# Reading a nanobody's grip on a Kelch-like protein

A glutamate on a helix, with nonpolar side chains close by, gives this binding site its character: a binder has to satisfy a charge and cover greasy surface in the same small area. The target is Kelch-like protein 21 from the springtail *Folsomia candida*, and the sequence here may be only one domain of it. The binder is a nanobody, a single antibody domain that reaches its target mostly through three loops, CDR1, CDR2 and CDR3. Nobody has measured binding here; every structure and every outcome below is computed by a structure prediction model.

Target sequence: MFASETKENVERRVVVKDVEKGVMELMLGYMYCGEVTVLPDLLNLIDLYKAAHKYCMVPLRIWCAYQLAENYLNCDNVLELWSLAKTYEETGLMEETKRFMKAGKRQVFQDLELYLEFNKIFPDLMHELFLQ

Starting nanobody: QVQLVESGGGLVQAGGSLRLSCAASGRTDGIFLMGWFRQAPGKERDIVAAIFINTGIPYYADSVKGRFTISRDNAKNTVYLQMNSLKPEDTAVYYCNARRGSSVPPEERNSWGQGTQVTVSS

This is the structural model for those sequences.
């Protein structure tokens, strides 16, 4: 398949009401250039992921999921990213977040109160993590 | 360090609706999860709903699914709980909770509001 070529700026003026302007610009850049040239911050990357999922832009969606796992995943956001992956059925990100939690269980669940509350919220996840 | 102020509780007849608000102030950096718990007399405090702050993805206890909706306004550091089709069993003190990540000491990671009473009469 021919790679996308950046041919025309006229279509850049399309405004989509259900997508923020910054996220729209990232999507348009992807459509014209075949890639996102600047890694967005976490919030914009999450929004780009959601937009890519909504509009069935599969390679962009996969790219976003990869960047979330590779460049943003940490002890503070791993549960949130796992929940995102579960919600959107993003298998790769779900497995990466589970692997991360298994490797760093003590750091992710640093105190007893946090563990007990998360066990109430996500009992199936917590059961899976502590089985192996 | 985080102050949580609940509002919107009260007395309502079964089948009615209430909207709870929880505004976070003070050291709100690092909050990744906010939610609502409730405690009826003689019962343990149980989760009602929670929302992840960056993704906006909610969680609901089975007993409230389809009736309650949690939402957030990140600009105001506020979460809301819309409670529809209320039942007498929903009567409880509702507490707002906020959780911060590893950027703060463990004793500052879990913050609770003072609670707001919701009473649902038959």
């Amino acid at each position: 398949m021919f790679a996308s070529e950046t041919k025309e700026n006229v279509e850049r003026r399309v405004v989509v009401k259900d997508v923020e302007k910054g996220v729209m610009e990232l999507m348009l850049g992807y459509m014209y250039c075949g890639e996102v040239t600047v890694l967005p911050d976490l919030l914009n990357l999450i929004d780009l992921y959601k937009a890519a999922h909504k509009y069935c832009m599969v390679p962009l969606r996969i790219w976003c999921a990869y960047q979330l796992a590779e460049n943003y995943l940490n002890c503070d956001n791993v549960l949130e990213l796992w929940s995102l992956a579960k919600t959107y059925e993003e298998t790769g990100l779900m497995e990466e977040t589970k692997r991360f939690m298994k490797a760093g269980k003590r750091q992710v669940f640093q105190d007893l109160e946090l563990y007990l509350e998360f066990n109430k919220i996500f009992p199936d996840l917590m059961h899976e993590l502590f089985l192996q | 360090q985080v102050q949580l102020v609940e509002s919107g509780g009260g007395l309502v007849q079964a089948g009615g609706s209430l909207r709870l608000s929880c505004a976070a102030s003070g050291r709100t950096d690092g909050i990744f999860l906010m939610g609502w718990f409730r405690q009826a007399p003689g019962k343990e405090r149980d989760i009602v709903a929670a929302i992840f702050i960056n993704t906006g993805i909610p969680y609901y206890a089975d007993s409230v699914k389809g009736r309650f909706t949690i939402s957030r306004d990140n600009a105001k550091n506020t979460v809301y709980l819309q409670m529809n089709s209320l039942k007498p069993e929903d009567t409880a003190v509702y507490y707002c909770n906020a959780r911060r990540g590893s950027s703060v000491p463990p004793e500052e990671r879990n913050s609770w509001g003072q609670g707001t009473q919701v009473t649902v009469s038959s």

Positions are counted straight along each chain. The glutamate is the target's E80. In the starting model the binder's N54 and T55, both in CDR2, hydrogen-bond to it, while F52 packs over it and its neighbors. Each step below changes the parent sequence, meaning the best design so far.

## The middle of CDR2

What does I to H at position 53, in the middle of CDR2, do to the nanobody? It is expected to bind about as well as before, so the parent sequence keeps I53. The old isoleucine only grazes the target's E80, and the new histidine does the same. A side chain with so little contact probably has little to lose.

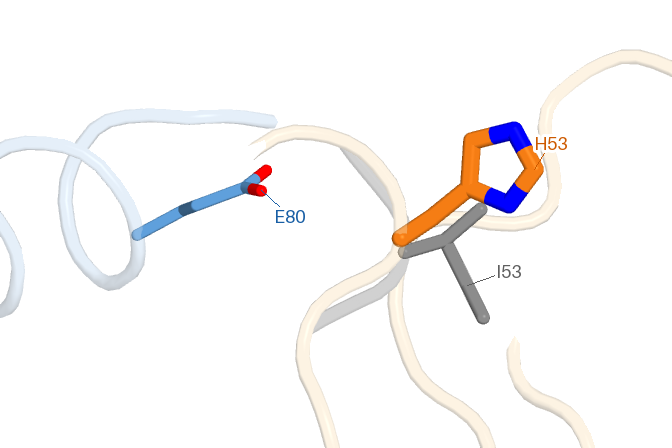
I to H at position 53 beside the target's E80, with the old side chain in gray, the new one in orange and the target in blue. In every panel, a dashed line is a polar contact in that particular model; a bond that most other predictions lack is treated as absent in the text.

Next door, what follows from F to L at position 52? This replacement is expected to be a far weaker binder and is not carried forward. F52 packs on the target's L79, E80, S83 and F122; L52 keeps only E80 and F122. Leucine is smaller and has no aromatic ring, which probably leaves part of this surface uncovered. A few new contacts elsewhere, including a backbone hydrogen bond from I53 to E80, do not make up for it.

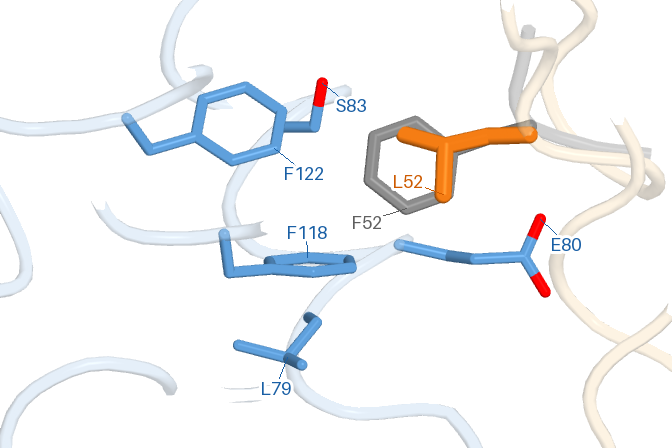
F to L at position 52, with the target's L79, E80, S83, F118 and F122.

And if the same position goes from F to R? This too is computed to be strongly unfavorable, and F52 stays. The model gives R52 no reliable placement, so there are no new contacts to read. A likely reason is that a charged side chain is a poor substitute for an aromatic one beside L79 and F122.

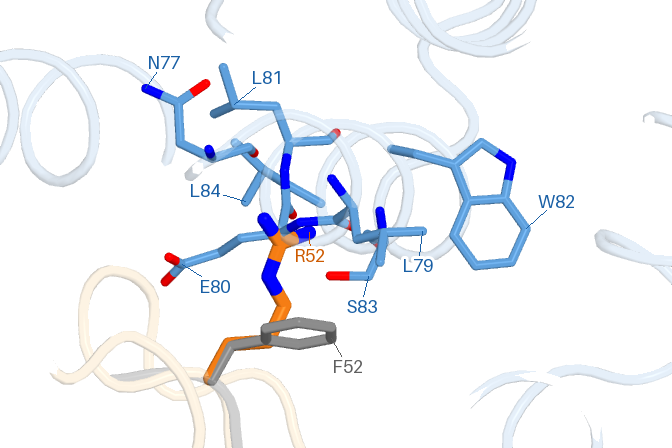
F to R at position 52, laid onto the earlier design's pose, near the target's L79, E80, S83 and L84.

How does T to R at position 55, further along CDR2, compare? It is expected to be a much weaker binder, and the parent sequence is unchanged. T55 packs on the target's I46, E80 and L84, its backbone hydrogen-bonds to K50 and E80, and its side chain also bonds to E80. R55 cannot be placed with confidence. Arginine is far larger than threonine, and the space may not admit it.

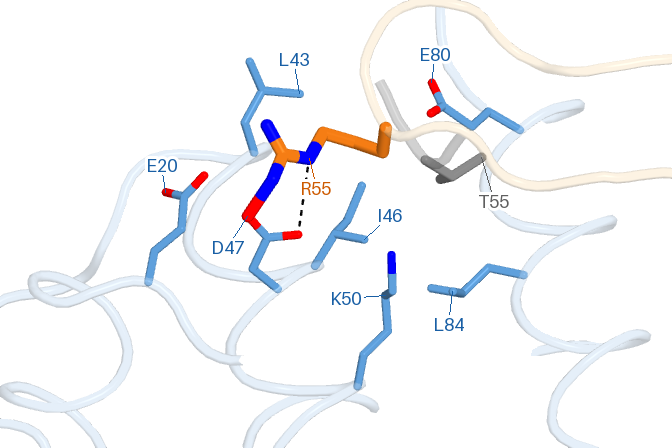
T to R at position 55, with the target's I46, K50, E80 and L84.

## CDR1 and the far end of CDR2

Over in CDR1, what does L to V at position 33 change? Very little: the variant is expected to be neither clearly stronger nor clearly weaker, and L33 remains. Leucine packs on the target's F118, whereas the shorter valine makes no lasting contact. The prediction suggests that this one contact carries little weight.

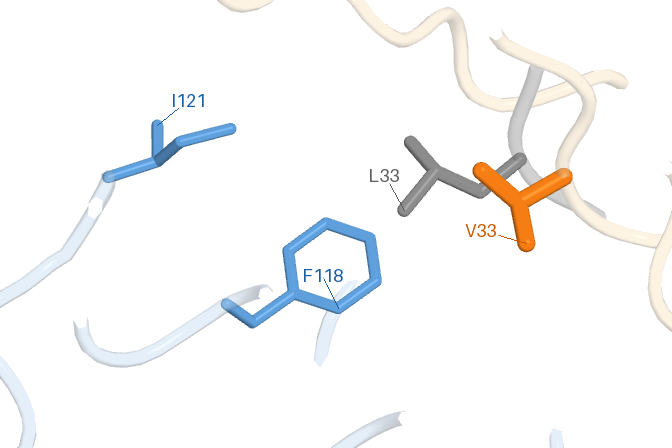
L to V at position 33, near the target's F118 and I121.

What if two CDR2 positions change together, I to V at 57 and Y to W at 59? The pair is expected to be a stronger binder, and both replacements join the parent sequence. V57 keeps the old packing on the target's L84 and T87 and adds S83. Y59 packs on I121 alone; W59 packs on I121 and F122, and its side chain hydrogen-bonds to the backbone of I121. Tryptophan's larger aromatic surface may help, but this step cannot divide the credit between the two.

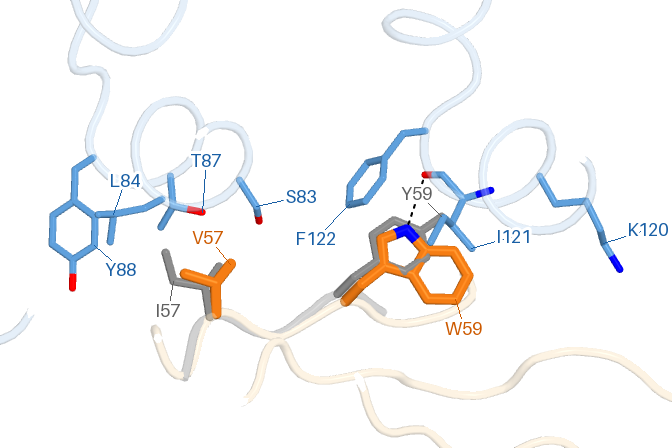
I to V at position 57 and Y to W at position 59, with the target's S83, L84, T87, I121 and F122.

## CDR3, then back to CDR2

In CDR3, how do R to F at position 99 and R to H at position 109 fare together? The double replacement is computed to be strongly unfavorable, so both arginines stay. In the parent sequence R99 forms a salt bridge with the target's D111 and packs on L114. F99 keeps L114 but, being uncharged, cannot keep the salt bridge, a plausible part of the cost. H109 actually packs more closely on Q110 and D111 than R109 did. The two effects remain unseparated.

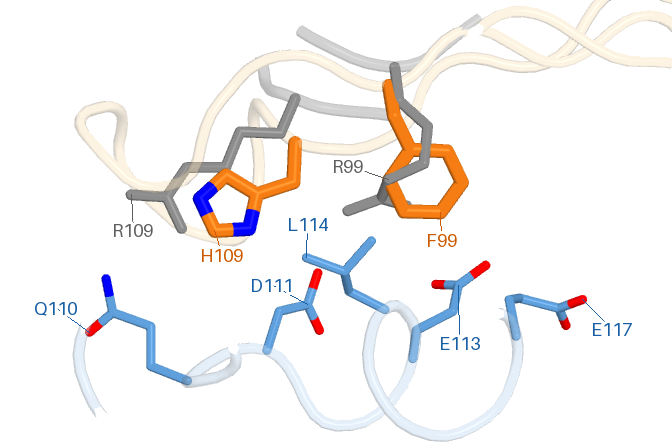
R to F at position 99 and R to H at position 109, with the target's Q110, D111, E113, L114 and E117.

What about F to I at position 52 combined with N to R at position 110, in CDR3? This pair is expected to be a far weaker binder, and neither change is kept. F52 now packs on the target's F118 as well as L79, E80, S83 and F122, and N110 hydrogen-bonds to E113. Neither new side chain has a dependable position in the model. Losing the aromatic ring at 52 is a likely contributor, though the part played by R110 is unknown.

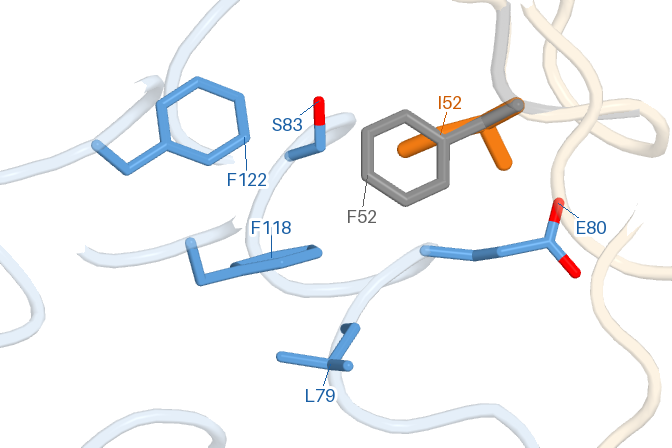
F to I at position 52, laid onto the earlier design's pose, with the target's L79, E80, S83, F118 and F122.

## The start of CDR1 and position 55

What does G to L at position 30, in CDR1, bring? It is expected to be a stronger binder, and L30 enters the parent sequence. Glycine has no side chain and makes no steady contact; leucine packs on the target's D76. Nearby, the side chain of the binder's S102 trades a hydrogen bond with D76 for one to the backbone of C75. The benefit probably comes from added size, since leucine offers no charge to match the aspartate.

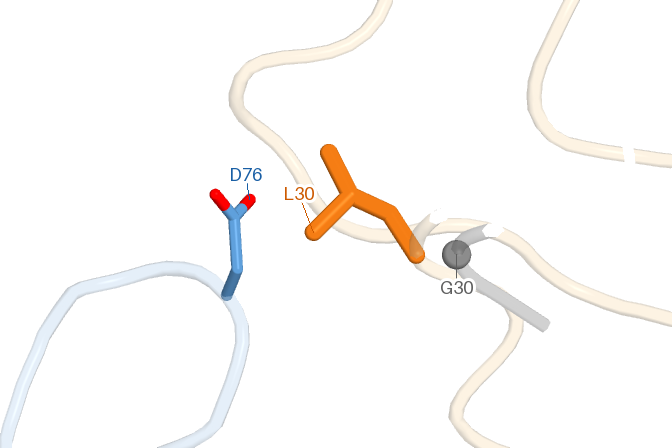
G to L at position 30, beside the target's D76.

Two CDR2 positions again: what do T to V at 55 and W to V at 59 do together? The result is expected to bind about as well as the parent sequence, which therefore keeps T55 and W59. V55 reproduces the packing on the target's I46, E80 and L84 and the backbone hydrogen bonds to K50 and E80. V59 still packs on I121 and F122 but loses the side-chain hydrogen bond to the backbone of I121, which valine has no polar group to make.

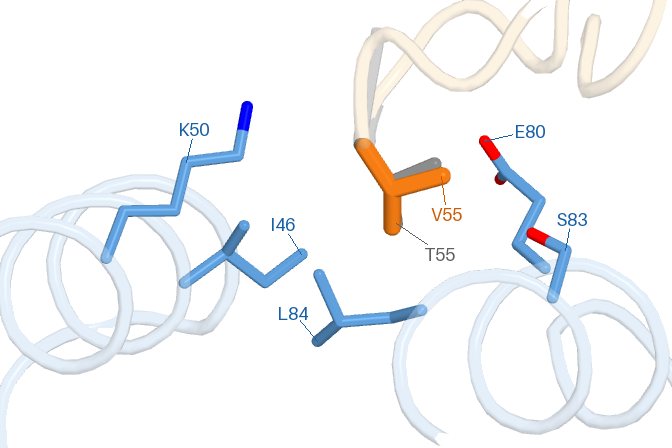
T to V at position 55, with the target's I46, K50, E80, S83 and L84.

And T to V at position 55 alone, with W59 left in place? This single replacement is computed to be favorable, and V55 is carried forward. Its own listed contacts match those of T55, and V57 even loses its packing on L84, so the contacts do not explain the gain. Set beside the previous step, the result suggests that tryptophan serves better than valine at 59.

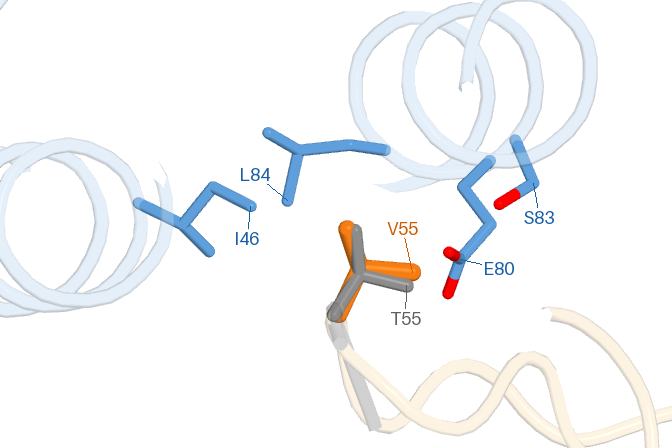
T to V at position 55, with the target's I46, E80, S83 and L84.

## CDR1 and CDR2 side by side

Returning to position 33, what does L to R do? It is expected to leave binding about level, and L33 stays. The packing on the target's F118 goes, and a salt bridge with E117 appears. One kind of contact may simply offset the other.

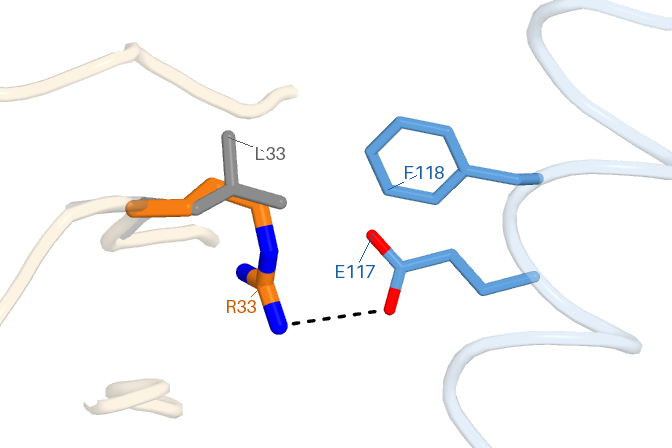
L to R at position 33, with the target's E117 and F118.

How do F to H at position 52 and I to M at position 53 behave as a pair? They are expected to make a much weaker binder, and the parent sequence stands. F52 has its broad packing on L79, E80, S83, F118 and F122, while the backbone of I53 hydrogen-bonds to E80. The model cannot settle either new side chain. Histidine is smaller and more polar than phenylalanine, which may suit this greasy surface less well, but M53 has not been tested apart from it.

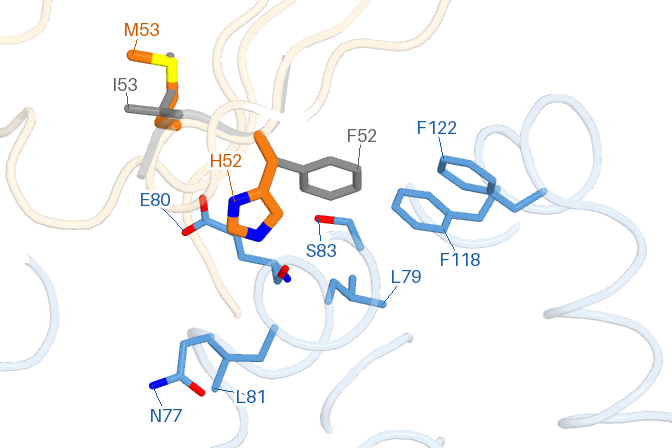
F to H at position 52 and I to M at position 53, laid onto the earlier design's pose, near the target's L79, E80, S83, F118 and F122.

What of F to E at position 32, in CDR1, together with V to F at position 55? The combination is computed to be strongly unfavorable, and both originals remain. F32 packs on the target's L79, E80 and L114; V55 holds its place against I46, E80 and L84. Neither replacement is placed reliably. E32 would bring a negative charge near E80, a possible source of repulsion, but the larger F55 could be costly too.

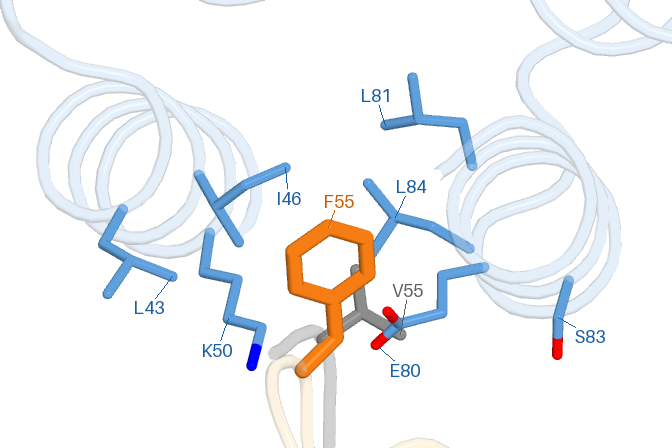
V to F at position 55, with the target's I46, K50, E80, S83 and L84.

Does F to L at position 52 read differently now that the surroundings have changed? No: it is again expected to be a far weaker binder, and F52 stays. L52 touches only E80 and F122, missing L79, S83 and F118. V57 also loses S83, and W59 loses F122. The smaller side chain probably covers too little here as well.

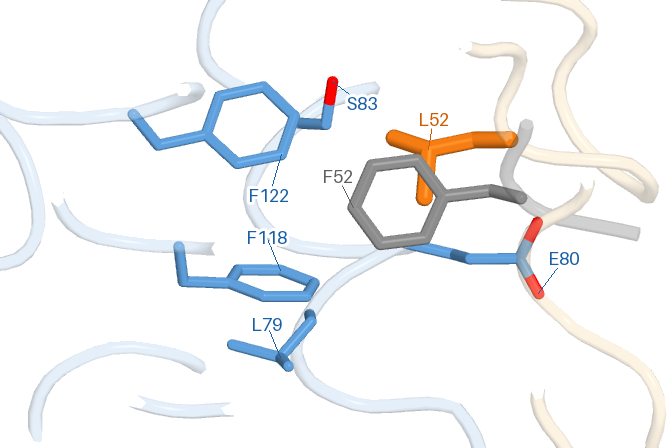
F to L at position 52, with the target's L79, E80, S83, F118 and F122.

What does F to N at position 32 do on its own? It is expected to be a much weaker binder, so F32 is retained. N32 still packs on E80, and its side chain gains a hydrogen bond to the backbone of the target's D76, but the packing on L79 and L114 disappears. Small, polar asparagine is probably a poor match for those two leucines.

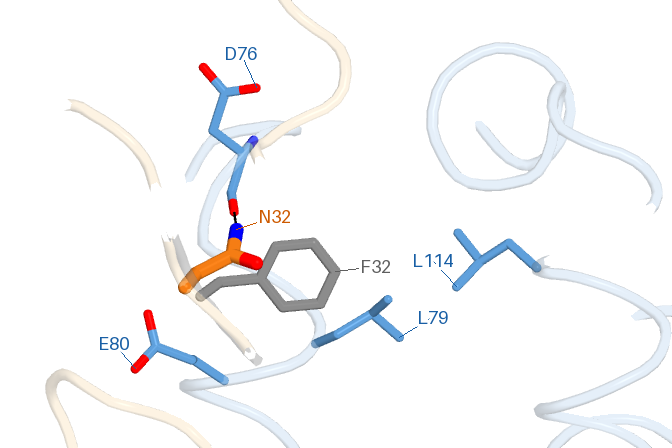
F to N at position 32, with the target's D76, L79, E80 and L114.

## CDR3 at D76, and the F52 neighborhood

In CDR3, what follows from S to F at position 103? The variant is computed to be strongly unfavorable, and S103 stays. Both the backbone and the side chain of S103 hydrogen-bond to the target's D76. F103 has no trustworthy position, and its side chain cannot form hydrogen bonds of that kind, a likely part of the loss.

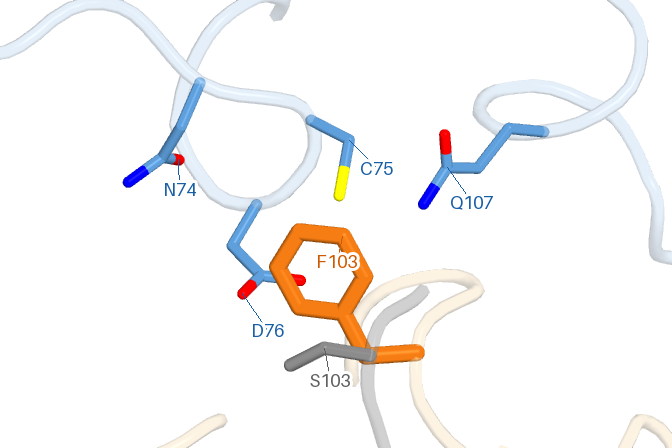
S to F at position 103, laid onto the earlier design's pose, near the target's N74, C75, D76 and Q107.

What happens when L to G at position 33 meets F to Y at position 52? The pair is expected to be a far weaker binder, and neither replacement is adopted. Both new side chains lack a confident placement. Tyrosine keeps an aromatic ring but adds a polar hydroxyl, which may sit badly among L79, F118 and F122; glycine removes the side chain at 33 entirely. The step does not show which matters more.

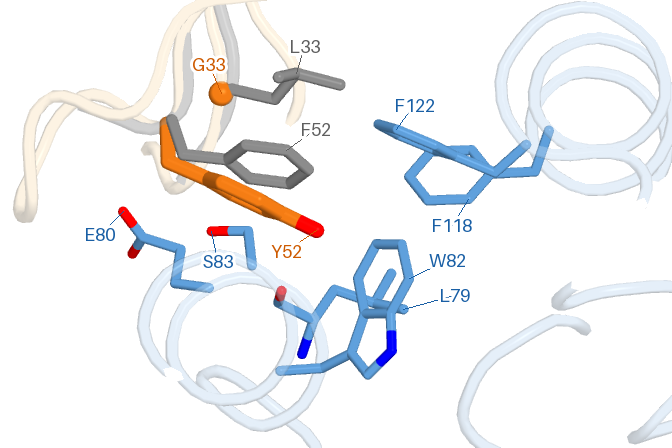
F to Y at position 52 and L to G at position 33, laid onto the earlier design's pose, with the target's L79, E80, S83, F118 and F122.

## The whole interface

The best design is the last parent sequence, with L30, V55, V57 and W59. It is expected to be a far stronger binder than the starting nanobody.

Final nanobody: QVQLVESGGGLVQAGGSLRLSCAASGRTDLIFLMGWFRQAPGKERDIVAAIFINVGVPWYADSVKGRFTISRDNAKNTVYLQMNSLKPEDTAVYYCNARRGSSVPPEERNSWGQGTQVTVSS

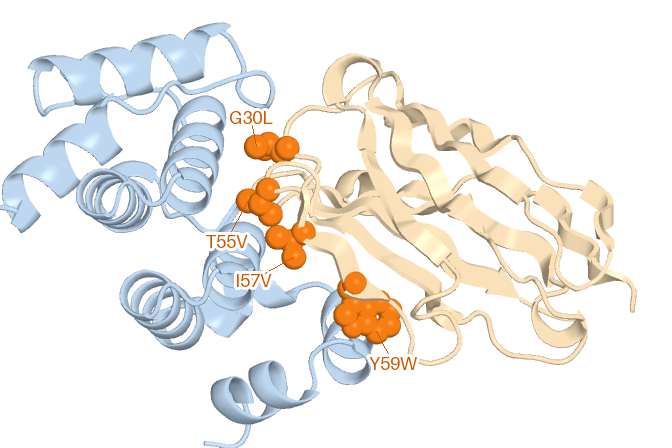
The whole final complex, with the target in pale blue, the binder in pale orange and the side chains that differ from the start as orange spheres.

What does this target want from a binder? The predictions favor a large aromatic side chain at the center. Every replacement of F52 is computed to be strongly unfavorable; leucine and arginine show this alone, while isoleucine, histidine and tyrosine were tried only with other changes. F32 also looks important: asparagine is unfavorable there by itself, and glutamate is unfavorable in a pair.

Around E80, the model favors keeping the hydrogen bonds from N54 and from the backbone at 55. At 55 itself it favors a compact side chain: valine over threonine, with arginine strongly unfavorable and phenylalanine doubtful. Tryptophan looks best at 59, covering I121 and F122, while V57 arrived alongside it and has no separate verdict.

At the edges, the predictions favor leucine at 30 against D76 and a small, hydrogen-bonding serine at 103. Keeping R99 opposite D111 seems prudent, though its replacement was tested only in a pair. Positions 33 and 53 look more tolerant: valine or arginine at 33 and histidine at 53 change little, while glycine at 33 and methionine at 53 remain unresolved. Above all, the predictions advise against giving up the aromatic cover at 52 and 32, or crowding position 55.